# Designing an antibody Fv against a putative Se/S carrier protein

The target is the putative Se/S carrier protein-like domain-containing protein from Bacillota.

Target sequence (residues unprefixed): MGRVYLVFRSTHETLKAESVLAVAGLPCKVVVKPASIRLDCGLAVRTDPGQQDTALAALRQAGLEPRGVFNL

Starting Fv (heavy chain H:, light chain L:, each numbered sequentially): VH: QVQLVQSGAEVKKPGSSVKVSCKASGGTSSLAIIHWVRQAPGQGLEWMGGILSVNGETDYNQRFKGRVTITADESTSTAYMELSSLRSEDTAVYYCARHDLGGIGGELRIYWGQGTLVTVSS VL: DIVMTQTPLSLSVTPGQPASISCRSSQSLNLGDYLIFLHWYLQKPGQSPQLLIYFASRRASGVPDRFSGSGSGTDFTLKISRVEAEDVGVYYCMQSLDLPLTFGQGTKLEIK

Here is the predicted structure of the unmutated complex.
Amino acid sequence: MGRVYLVFRSTHETLKAESVLAVAGLPCKVVVKPASIRLDCGLAVRTDPGQQDTALAALRQAGLEPRGVFNL
Amino acid sequence: QVQLVQSGAEVKKPGSSVKVSCKASGGTSSLAIIHWVRQAPGQGLEWMGGILSVNGETDYNQRFKGRVTITADESTSTAYMELSSLRSEDTAVYYCARHDLGGIGGELRIYWGQGTLVTVSS
Amino acid sequence: DIVMTQTPLSLSVTPGQPASISCRSSQSLNLGDYLIFLHWYLQKPGQSPQLLIYFASRRASGVPDRFSGSGSGTDFTLKISRVEAEDVGVYYCMQSLDLPLTFGQGTKLEIK
């Protein structure tokens, strides 16, 4: 089963993003970013593919845009 | 149950440096931010900086930039804060606080060390 | 830096009476319409700080229900419905919206 990784600009942004999704009742977890994703931040928020659009909508509404969204 | 144990009290001369340790035990996780917060006698709390345990990424309060260095040794579950060029106004209790990431439902899981008194005097 | 201002700085309360502590931030602590990055800590005499309330209104595990938090934007309140002797200490609000993390000056609560 594939996973969705949301990568942000900093550790602090990643934590804010995880908090928004948790409060919105969307399953997610802060994880070490997979090495295959070549972005600067060492963390990512992992969520399910079926939740991707809802998660991105919640984050956009909170003013948090990930630098990248990766399906792996 | 997570416990944070800090190194013992220190007496230092102006101009020297101090390195305080903070060791985590009991269900330790590699995915945590270790913060350092100080409290001068009779005063409030002041955040000094933090480190992401897994990769050593740091953020510092600009008030301490150039004098504070925060490091971590994942193999021993220990974080360190070193403060250089000590002055008498650096006399304070120094706390570590561990924020374990990935709390369920947005719960903040934060554990505090017992504090380390650093006294800077001639 | 986000400046956190607490009032009052000192509070003396008869046991069983309510207490209320205010905290004001120099800018909104709301992240969109979702979360408020304001937290309350209690530091009992001789102890490390302990988390009481997070995200303005959520009680931390083990915190009695006589403690409640409210507010949004720049104005926040911690209430204790009936003060007990064990509530003595210094209360701090703290913001985690932006770095550096910043605390209010503290409110010392004493028993009359």

All structures and binding outcomes here are computed predictions, not measurements.

## H:L101Y + L:R58F

Problem: H:L101 in CDR-H3 rests against target L15, while L:R58 in CDR-L2 grazes V23. What happens when both become aromatic?

Solution: The pair is expected to reduce affinity, so the starting design remains the baseline. H:Y101 still meets L15, but L:F58 finds no lasting partner, and heavy-chain contacts with V31 and T11 disappear. The rings may shift the fit, though either could be responsible.

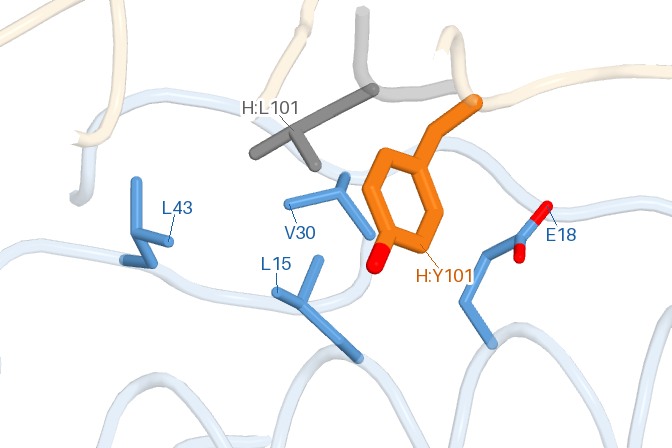
H:L101Y near L15, E18, V30 and L43, with the old side chain gray, the new one orange and target residues blue. Here and below, any dashes link polar atoms that lie close in one sampled model; the discussion ignores those that don't recur across predictions.

## L:Y34I

Problem: L:Y34 in CDR-L1 lies against the helical residues V20 and A58 and hydrogen-bonds to Q61. How does a smaller, nonpolar isoleucine compare?

Solution: This substitution is expected to enhance affinity and joins the baseline. L:I34 contacts V20, Q61 and A62, and L:F55 reaches V23. Removing the bulky ring may let the light chain settle against the helices, outweighing the lost hydrogen bond.

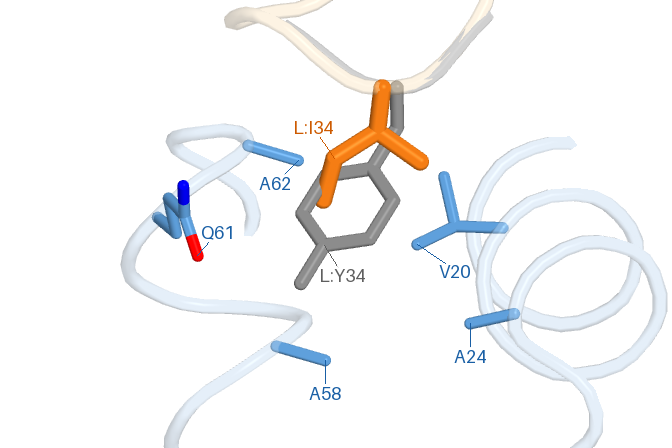
L:Y34I beside target V20, A58, Q61 and A62.

## H:I110P + L:N30L

Problem: Neither H:I110 in CDR-H3 nor L:N30 in CDR-L1 touches the target consistently. Do proline and leucine make a difference?

Solution: Predicted affinity is about the same, and the baseline stays. Both new residues remain off the target. Contacts appear elsewhere, including a hydrogen bond from the L:G32 backbone to Q61, but bring no evident benefit.

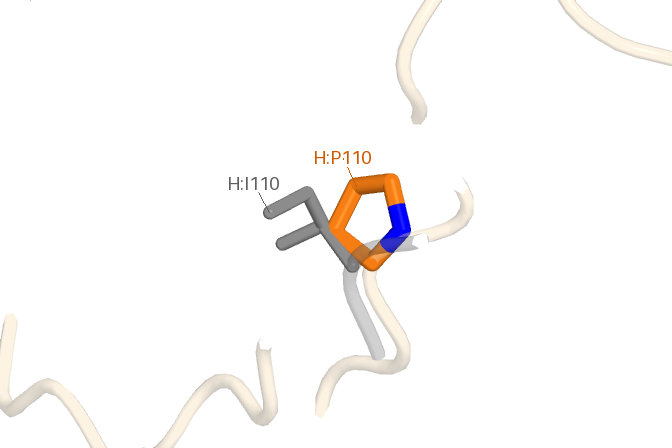
H:I110P, with no target residue near enough to draw.

## H:G103L + H:I110P

Problem: H:G103 in CDR-H3 brushes E18, and H:I110 has no regular partner. What follows from pairing a leucine at the first site with proline at the second?

Solution: The variant is expected to reduce affinity and is set aside. Neither new residue engages the target, and L:F55 and L:R58 lose V23. Since the proline also appears in a neutral variant, suspicion falls on replacing glycine, whose flexibility the loop may need.

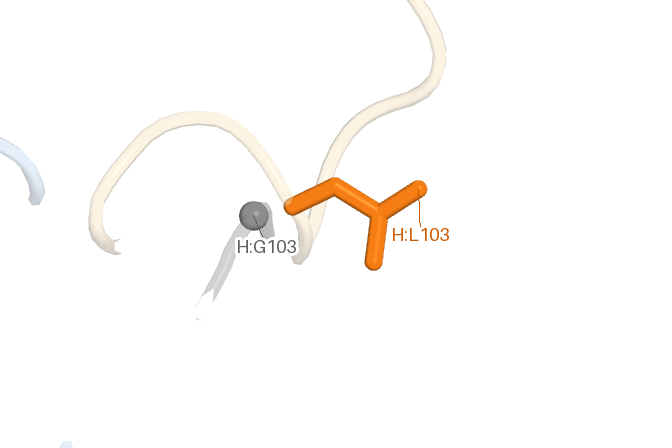
H:G103L, with no target residue within drawing range.

## H:L101D + L:L31I

Problem: H:L101 contacts L15, and L:L31 in CDR-L1 sits against A62 and L64. What if the first becomes acidic and the second changes its branching?

Solution: Together they are expected to reduce affinity sharply, and neither is kept. L:I31 retains its partners and adds K16, whereas H:D101 gives up L15 and places a negative charge near E18. Repulsion and lost hydrophobic packing are the likely causes, although the aspartate is not tested alone.

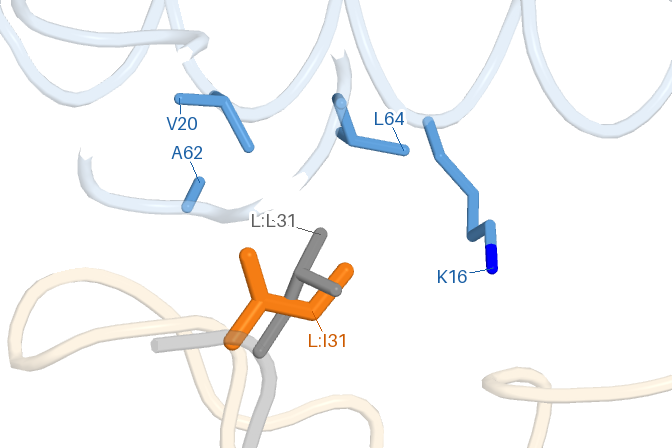
L:L31I among target K16, V20, A62 and L64.

## L:L35Y

Problem: L:L35 in CDR-L1 nestles against S19, V20 and V23 on a target helix. How does tyrosine fare here?

Solution: A large drop in affinity is expected, so leucine stays. L:Y35 touches V20, V23 and A62, while its neighbor L:I34 loses V20. New contacts with K16, K29 and V30 form elsewhere without compensating. The ring is probably too large to sit here without disturbing the loop.

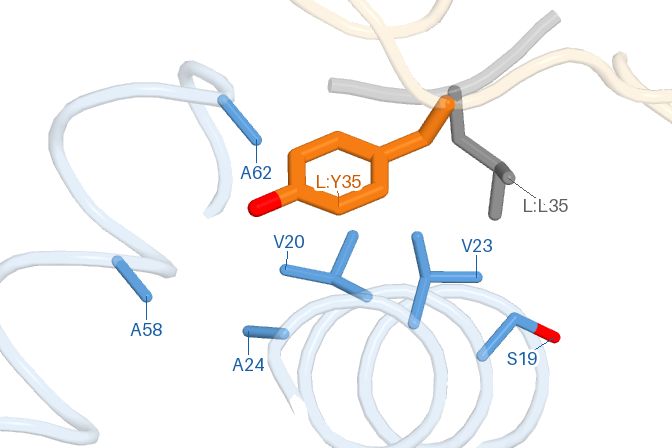
L:L35Y near target S19, V20, V23 and A62.

## L:G32T

Problem: L:G32 in CDR-L1 only skims Q61 and A62. What does a small side chain do?

Solution: It is expected to leave affinity roughly unchanged and is not carried forward. L:T32 meets A62, but L:L31 trades A62 and L64 for K16 and V20, and L:I34 loses V20. The loop seems to redistribute its contacts for no net gain.

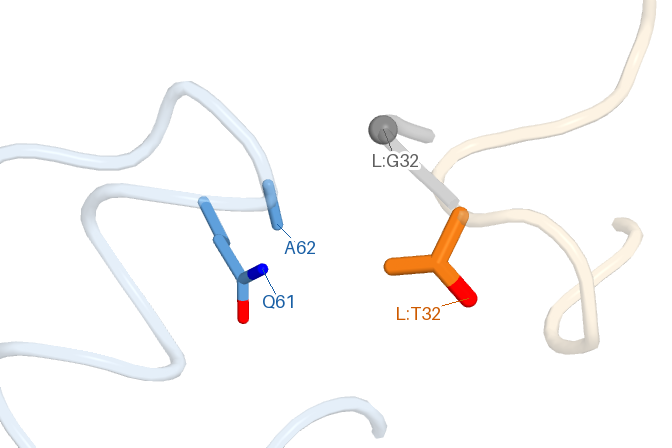
L:G32T beside target Q61 and A62.

## H:G102N

Problem: H:G102 in CDR-H3 makes only glancing contact with E18. What is the effect of asparagine, with its polar amide?

Solution: Asparagine is expected to enhance affinity, and this variant becomes the baseline. H:N102 lies against the strand residues K29 and V30 and hydrogen-bonds to the V30 backbone. Exposed backbone groups on a strand are natural partners for an amide, which plausibly anchors the loop.

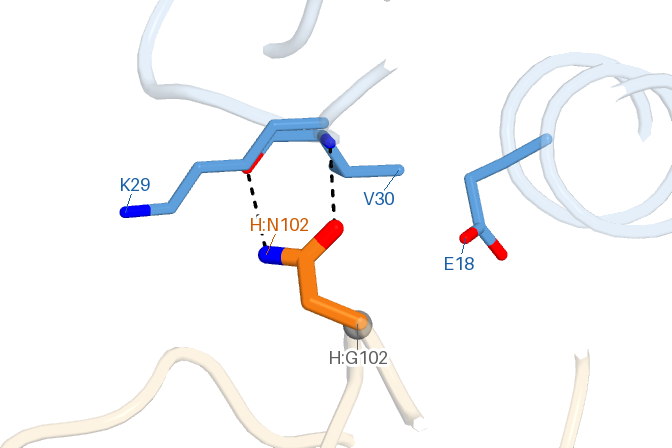
H:G102N with target E18, K29 and V30.

## H:L101N + H:G105L

Problem: Within CDR-H3, H:L101 leans on L15, and H:G105 lightly touches A22 and V23. What comes of making the first polar and the second a leucine?

Solution: This combination is expected to reduce affinity greatly, leaving the baseline in place. H:N101 merely grazes E18 and V30, and H:L105 hardly reaches A22. H:N102 also loses its packing and hydrogen bond to the strand. H:L101 may help position that neighbor, though replacing the glycine could also distort the loop.

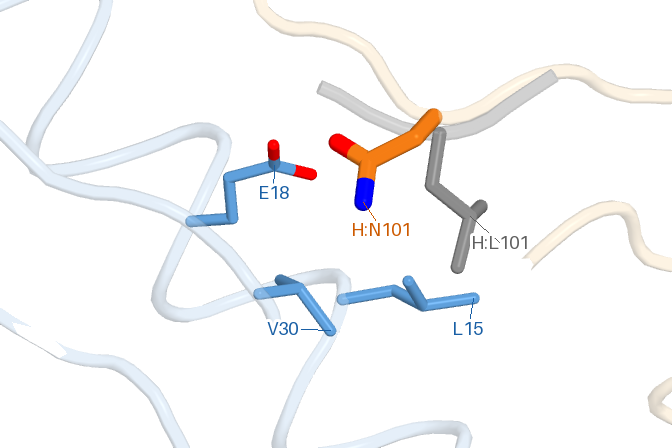
H:L101N near target L15, E18 and V30.

## H:N102Y + L:G32S

Problem: H:N102 contacts K29 and V30 and bonds to the V30 backbone, while L:G32 brushes Q61 and A62. How do tyrosine and serine compare?

Solution: Predicted affinity falls steeply, and the pair is dropped. H:Y102 keeps only K29, L:S32 skims A62, and L:I34 exchanges its former partners for V23. Losing the amide's hydrogen bond is a likely cause, but the changes in CDR-L1 may contribute.

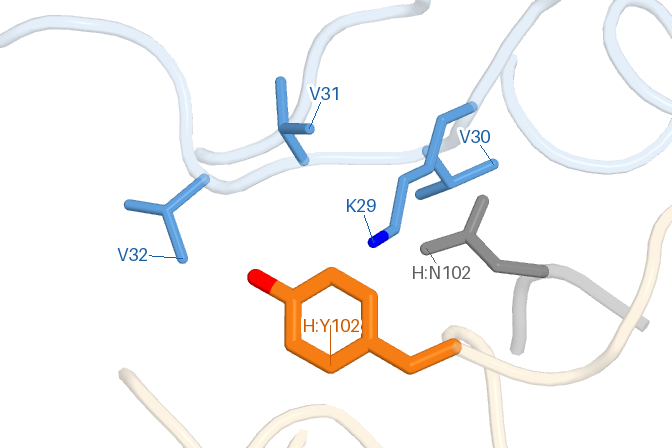
H:N102Y beside target K29, V30, V31 and V32, with the old binder overlaid on the new pose.

## L:L35D

Problem: L:L35 covers S19, V20 and V23, a mix of hydroxyl and hydrocarbon groups. How does this patch respond to aspartate?

Solution: The substitution is expected to reduce affinity severely and is not adopted. L:D35 hydrogen-bonds to S19 and still touches V23, but leaves V20, and nearby loop residues lose Q61 and A62. The new bond probably cannot repay the cost of stripping water from a charge beside the valines.

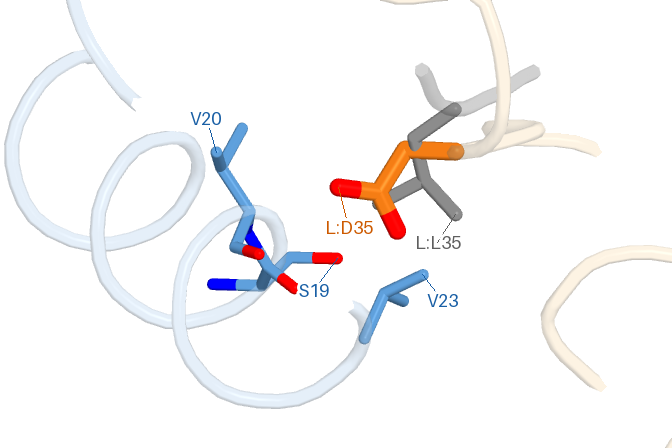
L:L35D against target S19, V20 and V23.

## L:I34N

Problem: L:I34 rests on V20, Q61 and A62. What happens with a polar residue of similar size?

Solution: Little change in affinity is expected, and the baseline keeps isoleucine. L:N34 makes no persistent contact, while L:F37 picks up S19. Isoleucine's packing thus appears dispensable, suggesting that L:Y34I helps mainly by removing tyrosine.

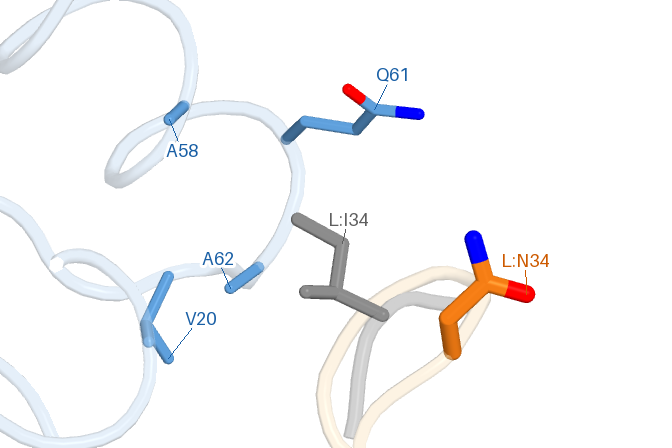
L:I34N near target V20, A58, Q61 and A62.

## H:S29F + L:L35V

Problem: H:S29 in CDR-H1 has no stable partner on the target, and L:L35 touches S19, V20 and V23. What results from enlarging the first and shortening the second?

Solution: The two are expected to enhance affinity, and both enter the baseline. H:F29 stays off the target, while L:V35 holds V20 and V23. L:F37 gains S19, L:I34 gains V23 but loses A62, and the H:N102 backbone bonds to E18. Valine may allow a closer fit, but an indirect effect of phenylalanine cannot be excluded.

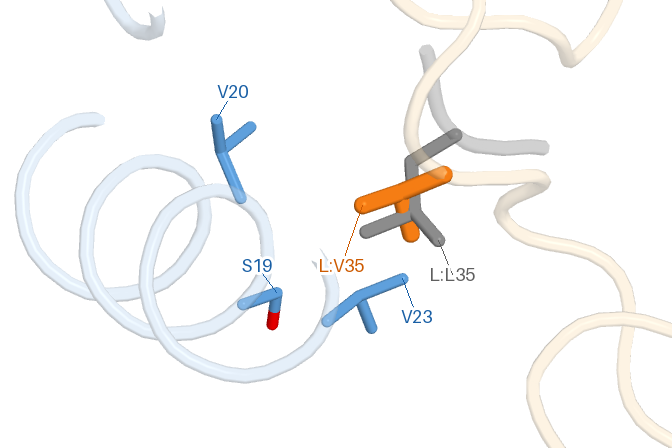
L:L35V beside target S19, V20 and V23.

## H:L31W + L:I34S

Problem: In this baseline, H:L31 in CDR-H1 grazes V30, V32 and L43, while L:I34 contacts V20, V23, A58 and Q61. What if they become tryptophan and serine?

Solution: The variant is expected to reduce affinity, so both substitutions are discarded. H:W31 spreads across V30, V31, V32 and L43, whereas L:S34 only brushes V20, V23 and A62. The contacts do not settle the cause: asparagine is tolerated at L:34 without packing, so the tryptophan could be costly despite its broader reach.

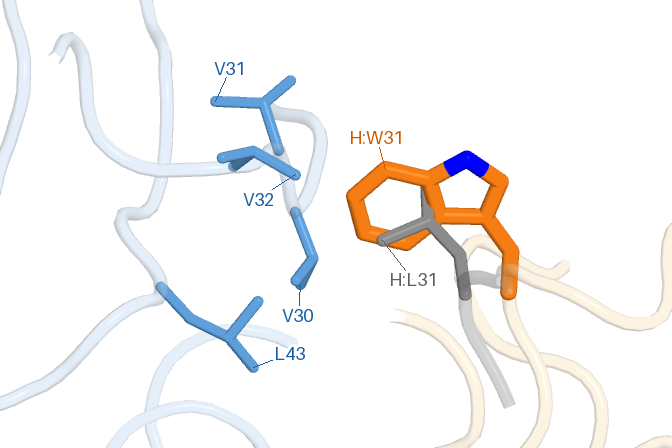
H:L31W with target V30, V31, V32 and L43.

## L:L31M

Problem: L:L31 sits among K16, A62 and L64. How does the longer, more flexible methionine perform?

Solution: Affinity is expected to hold about steady, and leucine is retained. L:M31 keeps the same partners and adds V20. The site appears to accept either hydrophobic side chain.

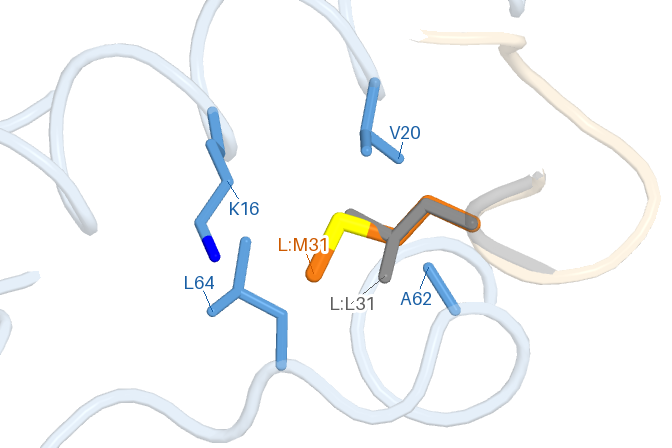
L:L31M among target K16, V20, A62 and L64.

## H:N102G + L:D33I

Problem: H:N102 lies along K29 and V30, with hydrogen bonds to E18 and the V30 backbone, and L:D33 in CDR-L1 just reaches Q61. What does restoring glycine at the first site do alongside isoleucine at the second?

Solution: This pair is expected to reduce affinity, and the baseline stands. H:G102 only skims the strand, and L:I33 remains marginal at Q61. L:I34 loses A58 and Q61, and the salt bridge from L:D98 to K16 breaks. The result fits a useful role for H:N102, though L:D33I may share responsibility.

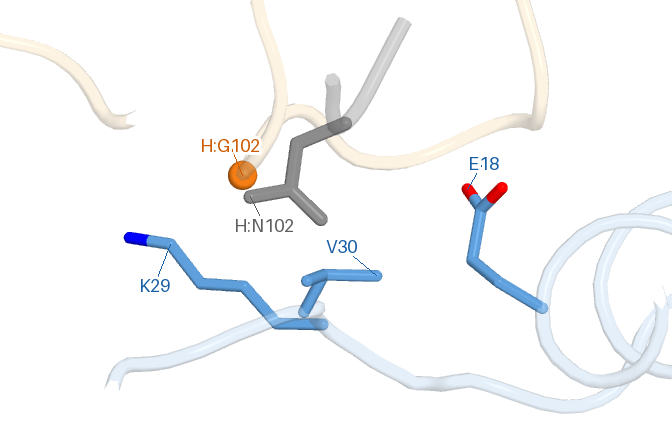
H:N102G near target E18, K29 and V30.

## The resulting design

The best design carries H:S29F + H:G102N + L:Y34I + L:L35V. Together these are expected to enhance affinity greatly over the start, and the interface is predicted with confidence.

Final sequence: VH: QVQLVQSGAEVKKPGSSVKVSCKASGGTFSLAIIHWVRQAPGQGLEWMGGILSVNGETDYNQRFKGRVTITADESTSTAYMELSSLRSEDTAVYYCARHDLNGIGGELRIYWGQGTLVTVSS VL: DIVMTQTPLSLSVTPGQPASISCRSSQSLNLGDIVIFLHWYLQKPGQSPQLLIYFASRRASGVPDRFSGSGSGTDFTLKISRVEAEDVGVYYCMQSLDLPLTFGQGTKLEIK

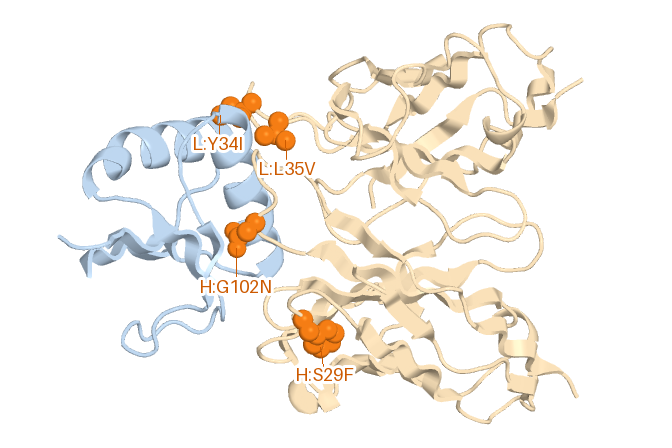
The final complex, with the target pale blue, the binder pale orange and side chains that differ from the start as orange spheres.

## What this target wants from a binder

In CDR-H3, the predictions favor leucine at H:101 against L15 and V30, followed by asparagine at H:102 to hydrogen-bond with the strand backbone. In CDR-L1, they favor a compact aliphatic residue at L:35 over V20 and V23, leucine or methionine at L:31, and isoleucine or asparagine over tyrosine at L:34.

The rest of the modelled interface rests on positions that are never varied. CDR-L3 offers backbone hydrogen bonds to H12 and K16, and the acidic L:D98 pairs with K16. The aromatic L:F37 and L:F55 cover the helix around S19, H:E57 bonds to T11, and the aliphatic H:I33, H:L52 and H:V54 meet L15, L43 and V32.

The predictions most clearly disfavor tyrosine or aspartate at L:35. Paired substitutions also argue against replacing H:L101, H:N102 or H:G103, and especially against putting a negative charge near E18. Extra contacts alone are a poor guide, since several variants gain them with no rise in predicted affinity.